# Design review of a nanobody against a Domibacillus MarR regulator

The target was a MarR family transcriptional regulator from Domibacillus, possibly a single domain of it.

Target sequence: MQKKSYLPDLLSDKHLLLRQKVRMLWQQSGREDVTLAESHLLSLLEQQPETIAGAARKMNISRQAVHRCAKGLIEKNYIDDKMIQKNERDKVLVLTDKGSAFCREIIEVKQQVEEEIAEKIGHENVIWLKKLLEENWGNKIM

Starting nanobody: DVQLVESGGGLVQPGGSLRLSCAASESLRRLIIMAWYRQGPGEQRELVAVISLSGSTNYADSVKGRFTISRDNAKNMVYLLMSNLRPEDTAVYYCNRLASGPWGQGTQVTVSS

The predicted pose of the binder on its target:
């Protein structure tokens, strides 16, 4: 350890590492490549449809970046943009059947990444880490 | 350390069939995603087929429709059923967890008249 490490930095570094491992395994399974941002957006849409603005807030990136990501996913037929039936400004992004299949299949890739980590740092430690990450760490920001 | 032992290779005529087996020393449920690879003479190792824990599969274009990967999690076995074999399928076939090493000895498949 060449410097003192704080929790926000450790989590940020590991978050990036984990997403890269998931993408790598997905690619090596011979499936169509998706970017890290595309995978993240697909994950959000699995939980519920989102507007561009809603996704941008949840992903903590610009609306422009989400729009580029969504355009790519629409071209690949992973998502669709649907009107909530008012006007063109109330579009939401939704998964197609192909997008839903991606979300189901990526879960097993995530499971393998977790198992590989558990082999390195111990299965009990991974279980404990996940429990701590799921705890309430204080939900007030201000 | 996971031990993976491939078997079932042999000499077969074009159009023939073989069933490869892979015995794992660790639970397939912990390995999650299993794959068959192959390496022909002077070639790099290439992915042939993938099977997830739930049974979802993916195949290289060169074998699609001819090869079938399957798994028996209770027996810790992975299989590759190869049908309508061609000379270009001649290779050493390896079983492993997806994107993992180290590699076992493999099992030789030779398709020749």
């Amino acid at each position: 350890m060449q410097k003192k490490s704080y929790l926000p930095d450790l989590l940020s570094d590991k978050h990036l590492l984990l997403r890269q491992k998931v993408r790598m395994l997905w690619q090596q399974s011979g499936r169509e490549d998706v970017t890290l941002a595309e995978s993240h957006l697909l994950s959000l849409l699995e939980q519920q449809p989102e507007t561009i603005a809603g996704a941008a807030r949840k992903m903590n990136i610009s609306r422009q970046a989400v729009h580029r990501c969504a355009k790519g996913l629409i071209e690949k037929n992973y998502i669709d943009d649907k009107m909530i039936q008012k006007n063109e400004r109330d579009k939401v992004l939704v998964l197609t059947d192909k997008g839903s299949a991606f979300c189901r299949e990526i879960i097993e890739v995530k499971q393998q990444v977790e198992e590989e980590i558990a082999e390195k740092i111990g299965h009990e430690n991974v279980i404990w880490l996940k429990k701590l990450l799921e705890e309430n760490w204080g939900n007030k920001i201000m | 350390d996971v031990q993976l032992v491939e078997s079932g290779g042999g000499l077969v005529q074009p159009g023939g069939s073989l069933r490869l087996s892979c015995a794992a020393s660790e639970s397939l449920r912990r390995l999650i995603i299993m794959a068959w690879y192959r390496q022909g003479p002077g070639e790099q190792r290439e992915l042939v087929a993938v099977i997830s824990l739930s049974g979802s599969t993916n195949y290289a274009d060169s074998v699609k429709g001819r090869f079938t990967i399957s798994r028996d999690n209770a027996k810790n076995m992975v299989y590759l059923l190869m049908s309508n074999l061609r000379p270009e399928d001649t290779a050493v076939y390896y079983c492993n967890r997806l994107a993992s090493g180290p590699w076992g000895q493999g099992t030789q498949v030779t398709v020749s008249s």

The site combined a helix and loop spanning target L25 to R31 with a largely acidic helical stretch from E105 to H123. Numbering is sequential along each chain and follows no antibody scheme. All structures and binding outcomes described here were computed, not measured. Each trial mutated the incumbent, the best design at that point, and was compared with it.

## CDR3 and the adjoining start of CDR2

Trial 1 made the CDR3 mutation L98M. The leucine had rested against target L25 and S29, with a backbone hydrogen bond to Q112. The result was a large predicted loss. No reliable binding pose emerged, suggesting that flexible methionine could not stand in for leucine's branched shape despite similar hydrophobicity.

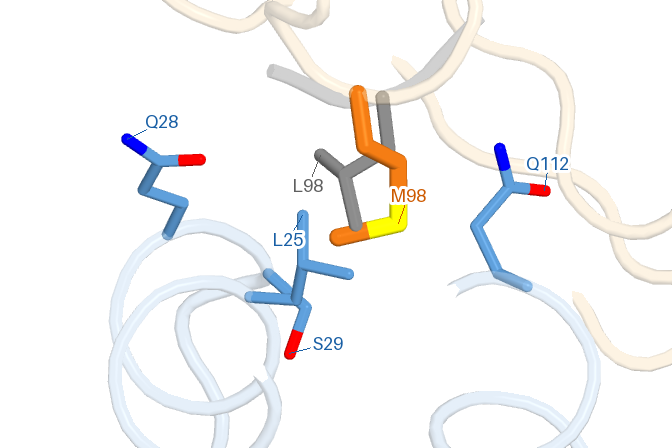
L98M is shown with target L25, Q28, S29 and Q112, with the old side chain gray, the new one orange and the target's residues blue. In every panel, a dashed line is a polar contact in that particular model; the text goes by what most predictions agree on, which may be fewer bonds.

Trial 2 paired V50S with R97H. Binder V50 had touched target S29, while binder R97 lay against target Q112 and formed salt bridges with E116 and E119. Predicted affinity was far lower. The nanobody could not be placed with confidence; lost charge pairing, lost nonpolar packing or both may have been responsible.

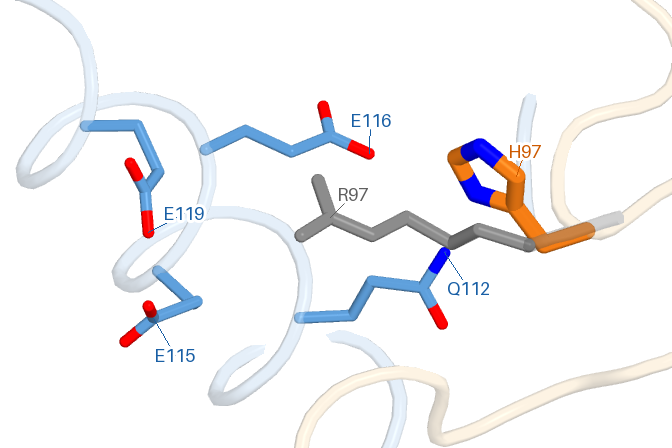
R97H is shown with target Q112, E115, E116 and E119.

## CDR1 and peripheral positions in the other loops

Trial 3 combined I33L and G55E. Binder I33 had contacted target V109 and hydrogen-bonded through its backbone to Q112, whereas binder G55 had no persistent partner. The modelled interface improved, and both mutations were carried forward. L33 kept those contacts and also packed against target Q112, while E55 remained unengaged. A closer leucine fit was plausible, although neither mutation was tested alone.

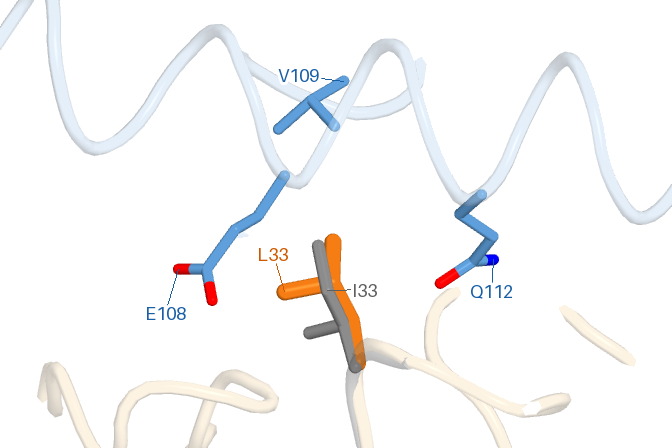
I33L is shown with target E108, V109 and Q112.

In trial 4, A99G removed a CDR3 methyl group that had leaned on target Q28. This was predicted to be advantageous and joined the incumbent. G99 only grazed target L25 and Q28, while binder R30 picked up packing against target H123. Glycine may have relieved crowding or let the loop settle differently.

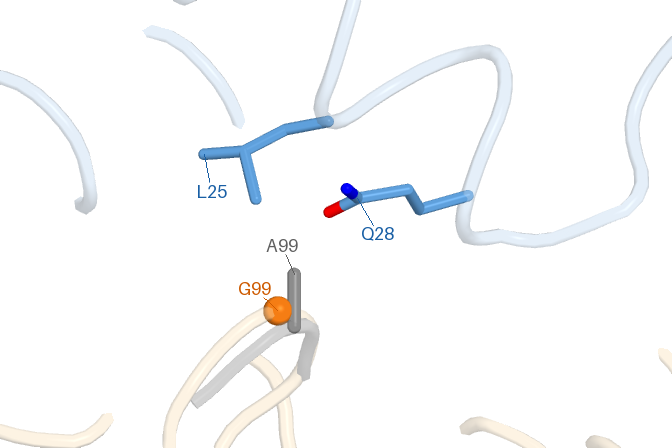
A99G is shown with target L25 and Q28.

Trial 5 introduced R30I and I32R in CDR1. R30 had packed against target E115 and H123, hydrogen-bonding to the latter, and I32 had lain across target E108, Q111 and Q112. The pair was expected to reduce affinity. I30 retained only the E115 contact, and R32 left E108 but hydrogen-bonded to Q111. Removing arginine from beside an acidic residue may have been costly, but the two effects could not be separated.

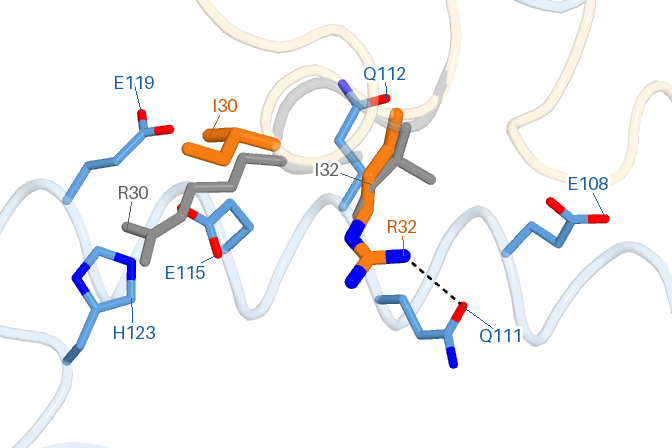
R30I and I32R are shown with target E108, Q111, Q112, E115 and H123.

Trial 6 tested G101T at a CDR3 position with no lasting target contact. It was predicted to be tolerated, and the incumbent stayed. The threonine also found no partner, which probably explained the neutral result, although binder R30 lost its packing against target H123.

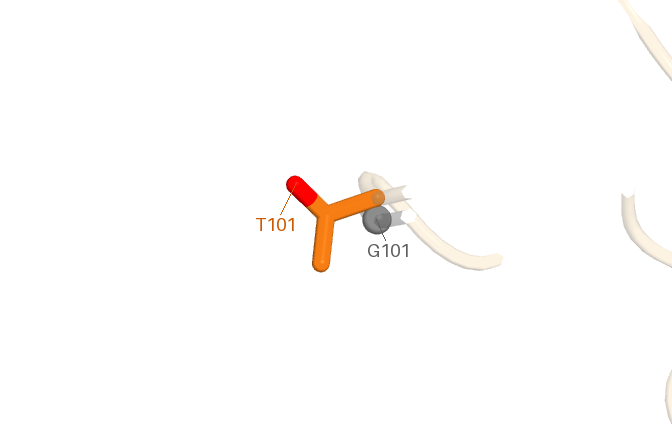
G101T is shown, with no target residue near enough to draw.

Trial 7 made I32F, replacing the isoleucine that spanned target E108, Q111 and Q112. The modelled interface deteriorated. The ring contacted Q111, Q112 and E115, while binder R30 lost packing against target E115 and H123, and binder S52 against target E108. Disturbing these neighbours may have outweighed new contacts, including a salt bridge from binder R97 to target E116.

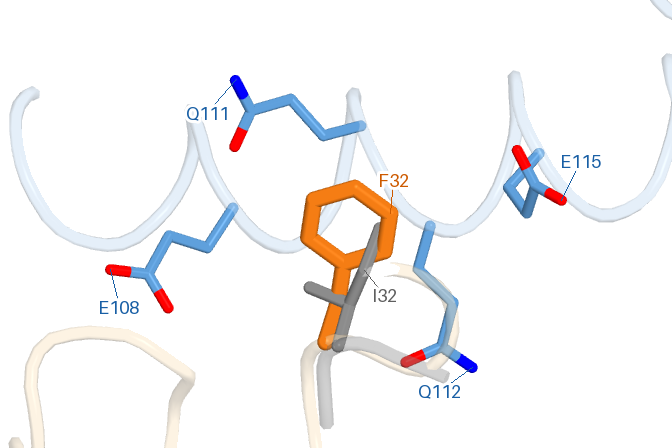
I32F is shown with target E108, Q111, Q112 and E115.

## CDR2 and the contacts along the acidic helix

Trial 8 made the CDR2 mutation S56W, where serine had hydrogen-bonded to target R31 and E105. Predicted affinity was higher, and this design became the incumbent. The tryptophan packed against target W26, R31 and E105, and hydrogen-bonded to E108 and the E105 backbone. Binder L33 also reached target L25, and binder T57 gained a backbone hydrogen bond to target R31, though binder L53 lost its own to target E108. The indole probably helped by bridging both halves of the site while still offering a polar group.

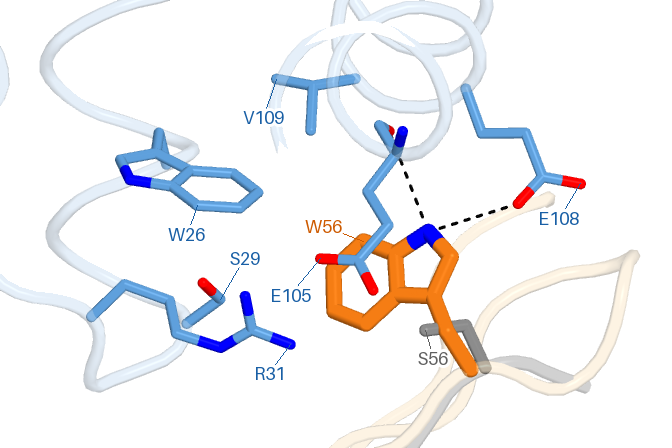
S56W is shown with target W26, R31, E105 and E108.

Trial 9 combined L53N with R97H. Binder L53 had only brushed target E108, while binder R97 contacted target Q112 and paired with E119. Together they were predicted to be damaging. N53 made a backbone hydrogen bond to E108, and H97 hydrogen-bonded to Q112 but lacked the salt bridge. Binder R30 took up target E119, while binder L33 and L98 left target L25. Shorter, mostly neutral histidine was a plausible but unisolated cause.

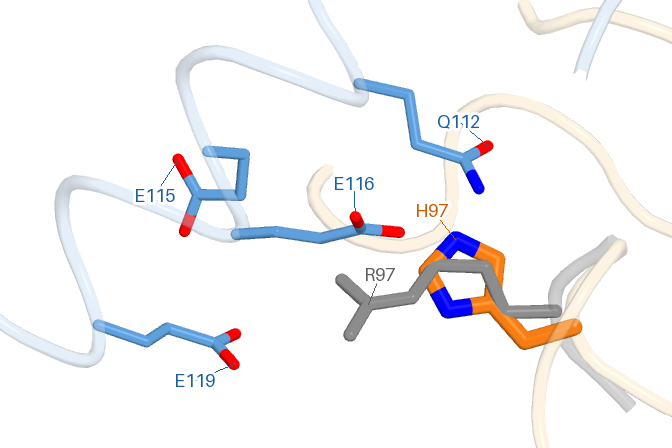
R97H is shown with target Q112, E115, E116 and E119.

Trial 10 tested I32Y at the CDR1 contact with target E108, Q111 and Q112. Predicted affinity was about unchanged, so isoleucine stayed. Like phenylalanine, tyrosine traded E108 for E115; binder R30 lost its hydrogen bond to target H123, and binder L33 left target L25. The contacts did not explain why the rings fared differently, and the incumbent had also changed between them.

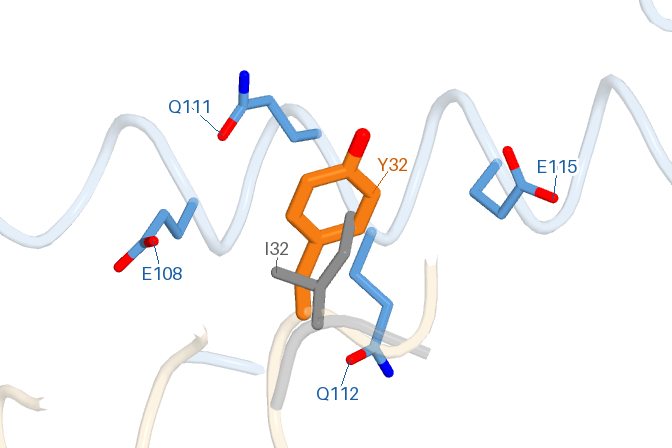
I32Y is shown with target E108, Q111, Q112 and E115.

## CDR3 between the helices, and the edges of CDR1 and CDR2

Trial 11 made L98S, shortening a residue that packed against target L25, Q28 and S29 and bonded through its backbone to Q112. A predicted loss followed. Serine kept only a contact with S29, now a hydrogen bond, and binder T57 lost its bond to target R31. The polar contact apparently could not replace leucine's nonpolar bulk.

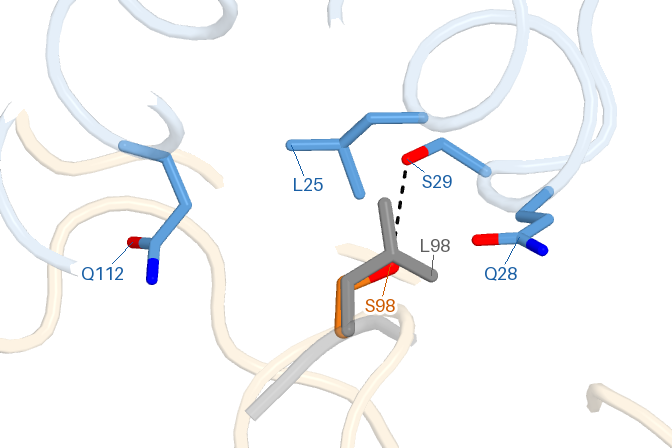
L98S is shown with target L25, Q28, S29 and Q112.

In trial 12, L98R replaced the same leucine amid target L25, Q28, S29 and Q112. The modelled interface deteriorated sharply. Arginine touched L25 and formed a salt bridge with target E116, but gave up the other contacts. Binder R97 also stopped packing against target Q112, and binder W56 lost its bond to the target E105 backbone. The long, charged side chain probably unsettled the wider fit.

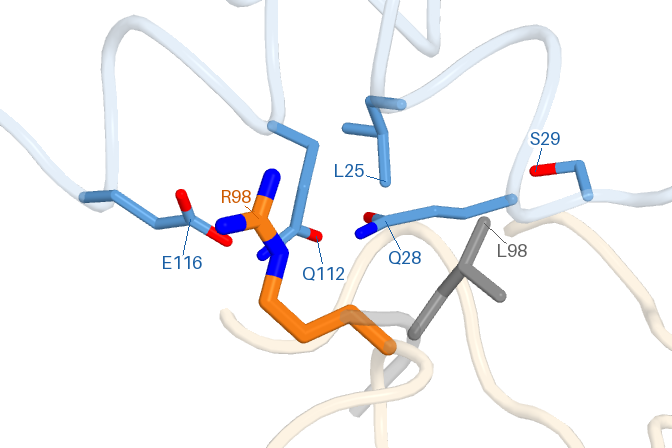
L98R is shown with target L25, Q28, S29, Q112 and E116.

Trial 13 made L53R in CDR2, where leucine had only skimmed target E108. The mutation was predicted to be tolerated and was not kept. Arginine hydrogen-bonded to target Q111, but at the interface edge that bond may have offered little over bonding to water.

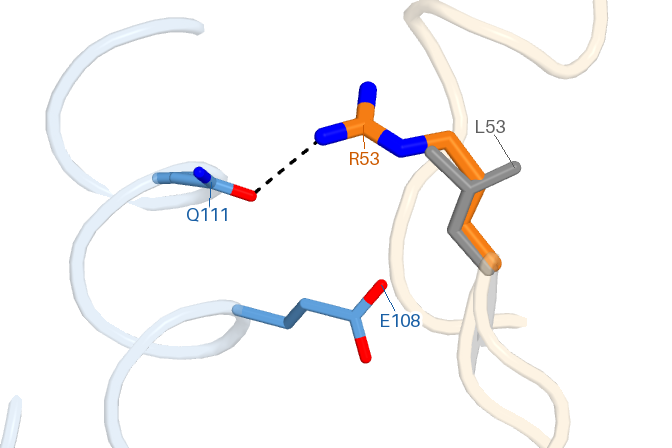
L53R is shown with target E108 and Q111.

Trial 14 paired L98F with G99R. Binder L98 had engaged target L25, Q28, S29 and Q112, while the glycine lightly touched L25 and Q28. The pair was expected to reduce affinity greatly. No dependable pose was found, perhaps because one or both larger side chains overcrowded the space.

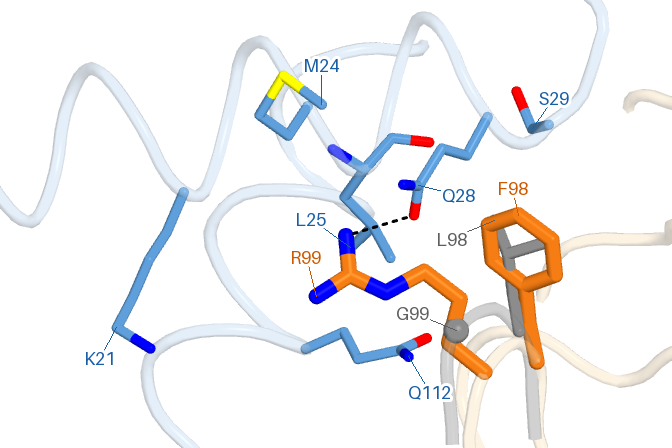
L98F and G99R are shown with target K21, M24, L25, Q28, S29 and Q112.

Trial 15 combined L31F and R97T. Binder L31 had scarcely reached target Q112, whereas binder R97 packed against it and paired with target E119. Predicted affinity was lower. Neither new residue held a contact, and binder R30 exchanged its hydrogen bond to target H123 for a salt bridge with E119. Losing R97 seemed the likelier cause, consistent with the other pairs that removed it.

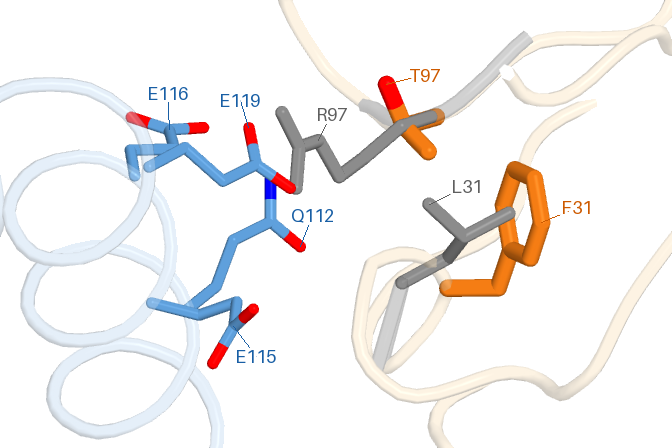
L31F and R97T are shown with target Q112, E115, E116 and E119.

Trial 16 tested T57I, at a CDR2 residue whose backbone had hydrogen-bonded to target R31. There was no clear predicted gain or loss, and the incumbent remained. Isoleucine made only glancing contact with R31, suggesting that the bond had contributed little.

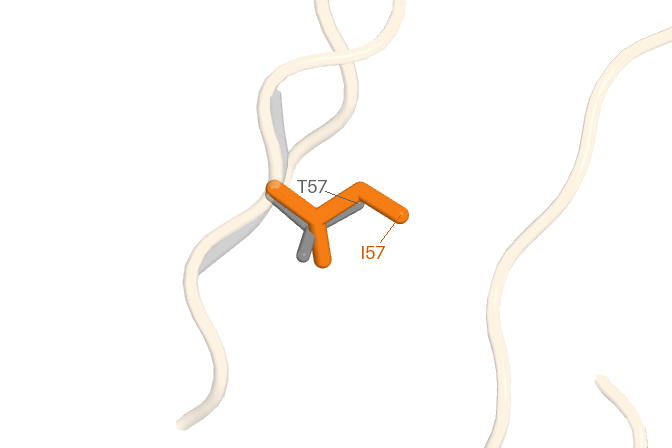
T57I is shown, with no target residue near enough to draw.

## The interface as a whole

The best design came from trial 8 and carried I33L, G55E, S56W and A99G. Its interface was confidently modelled, and its predicted affinity was far higher than that of the starting nanobody.

Final nanobody: DVQLVESGGGLVQPGGSLRLSCAASESLRRLILMAWYRQGPGEQRELVAVISLSEWTNYADSVKGRFTISRDNAKNMVYLLMSNLRPEDTAVYYCNRLGSGPWGQGTQVTVSS

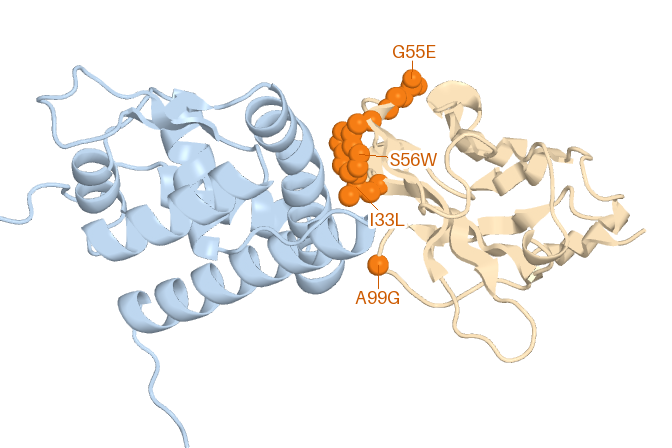
The final complex is shown with the target pale blue, the binder pale orange and the side chains that differ from the start as orange spheres.

The predictions favored a binder joining both halves of the site: tryptophan at 56 against target W26, R31 and E105, leucine at 33 against target L25, V109 and Q112, and leucine at 98 against target L25, Q28 and S29, with glycine beside it at 99. Along the acidic helix, they favored keeping binder I32 and the long, positive R30 and R97 near target E115 and E119, although neither arginine was mutated alone. Binder S52, S54 and N58 supplied hydrogen bonds whose value went untested.

The predictions argued against replacing binder L98, removing either arginine or placing phenylalanine at 32, while the single mutations at 53, 57 and 101 made little difference. Overall, they favored adding packing that preserved the central contacts over trading those contacts for a new hydrogen bond or salt bridge.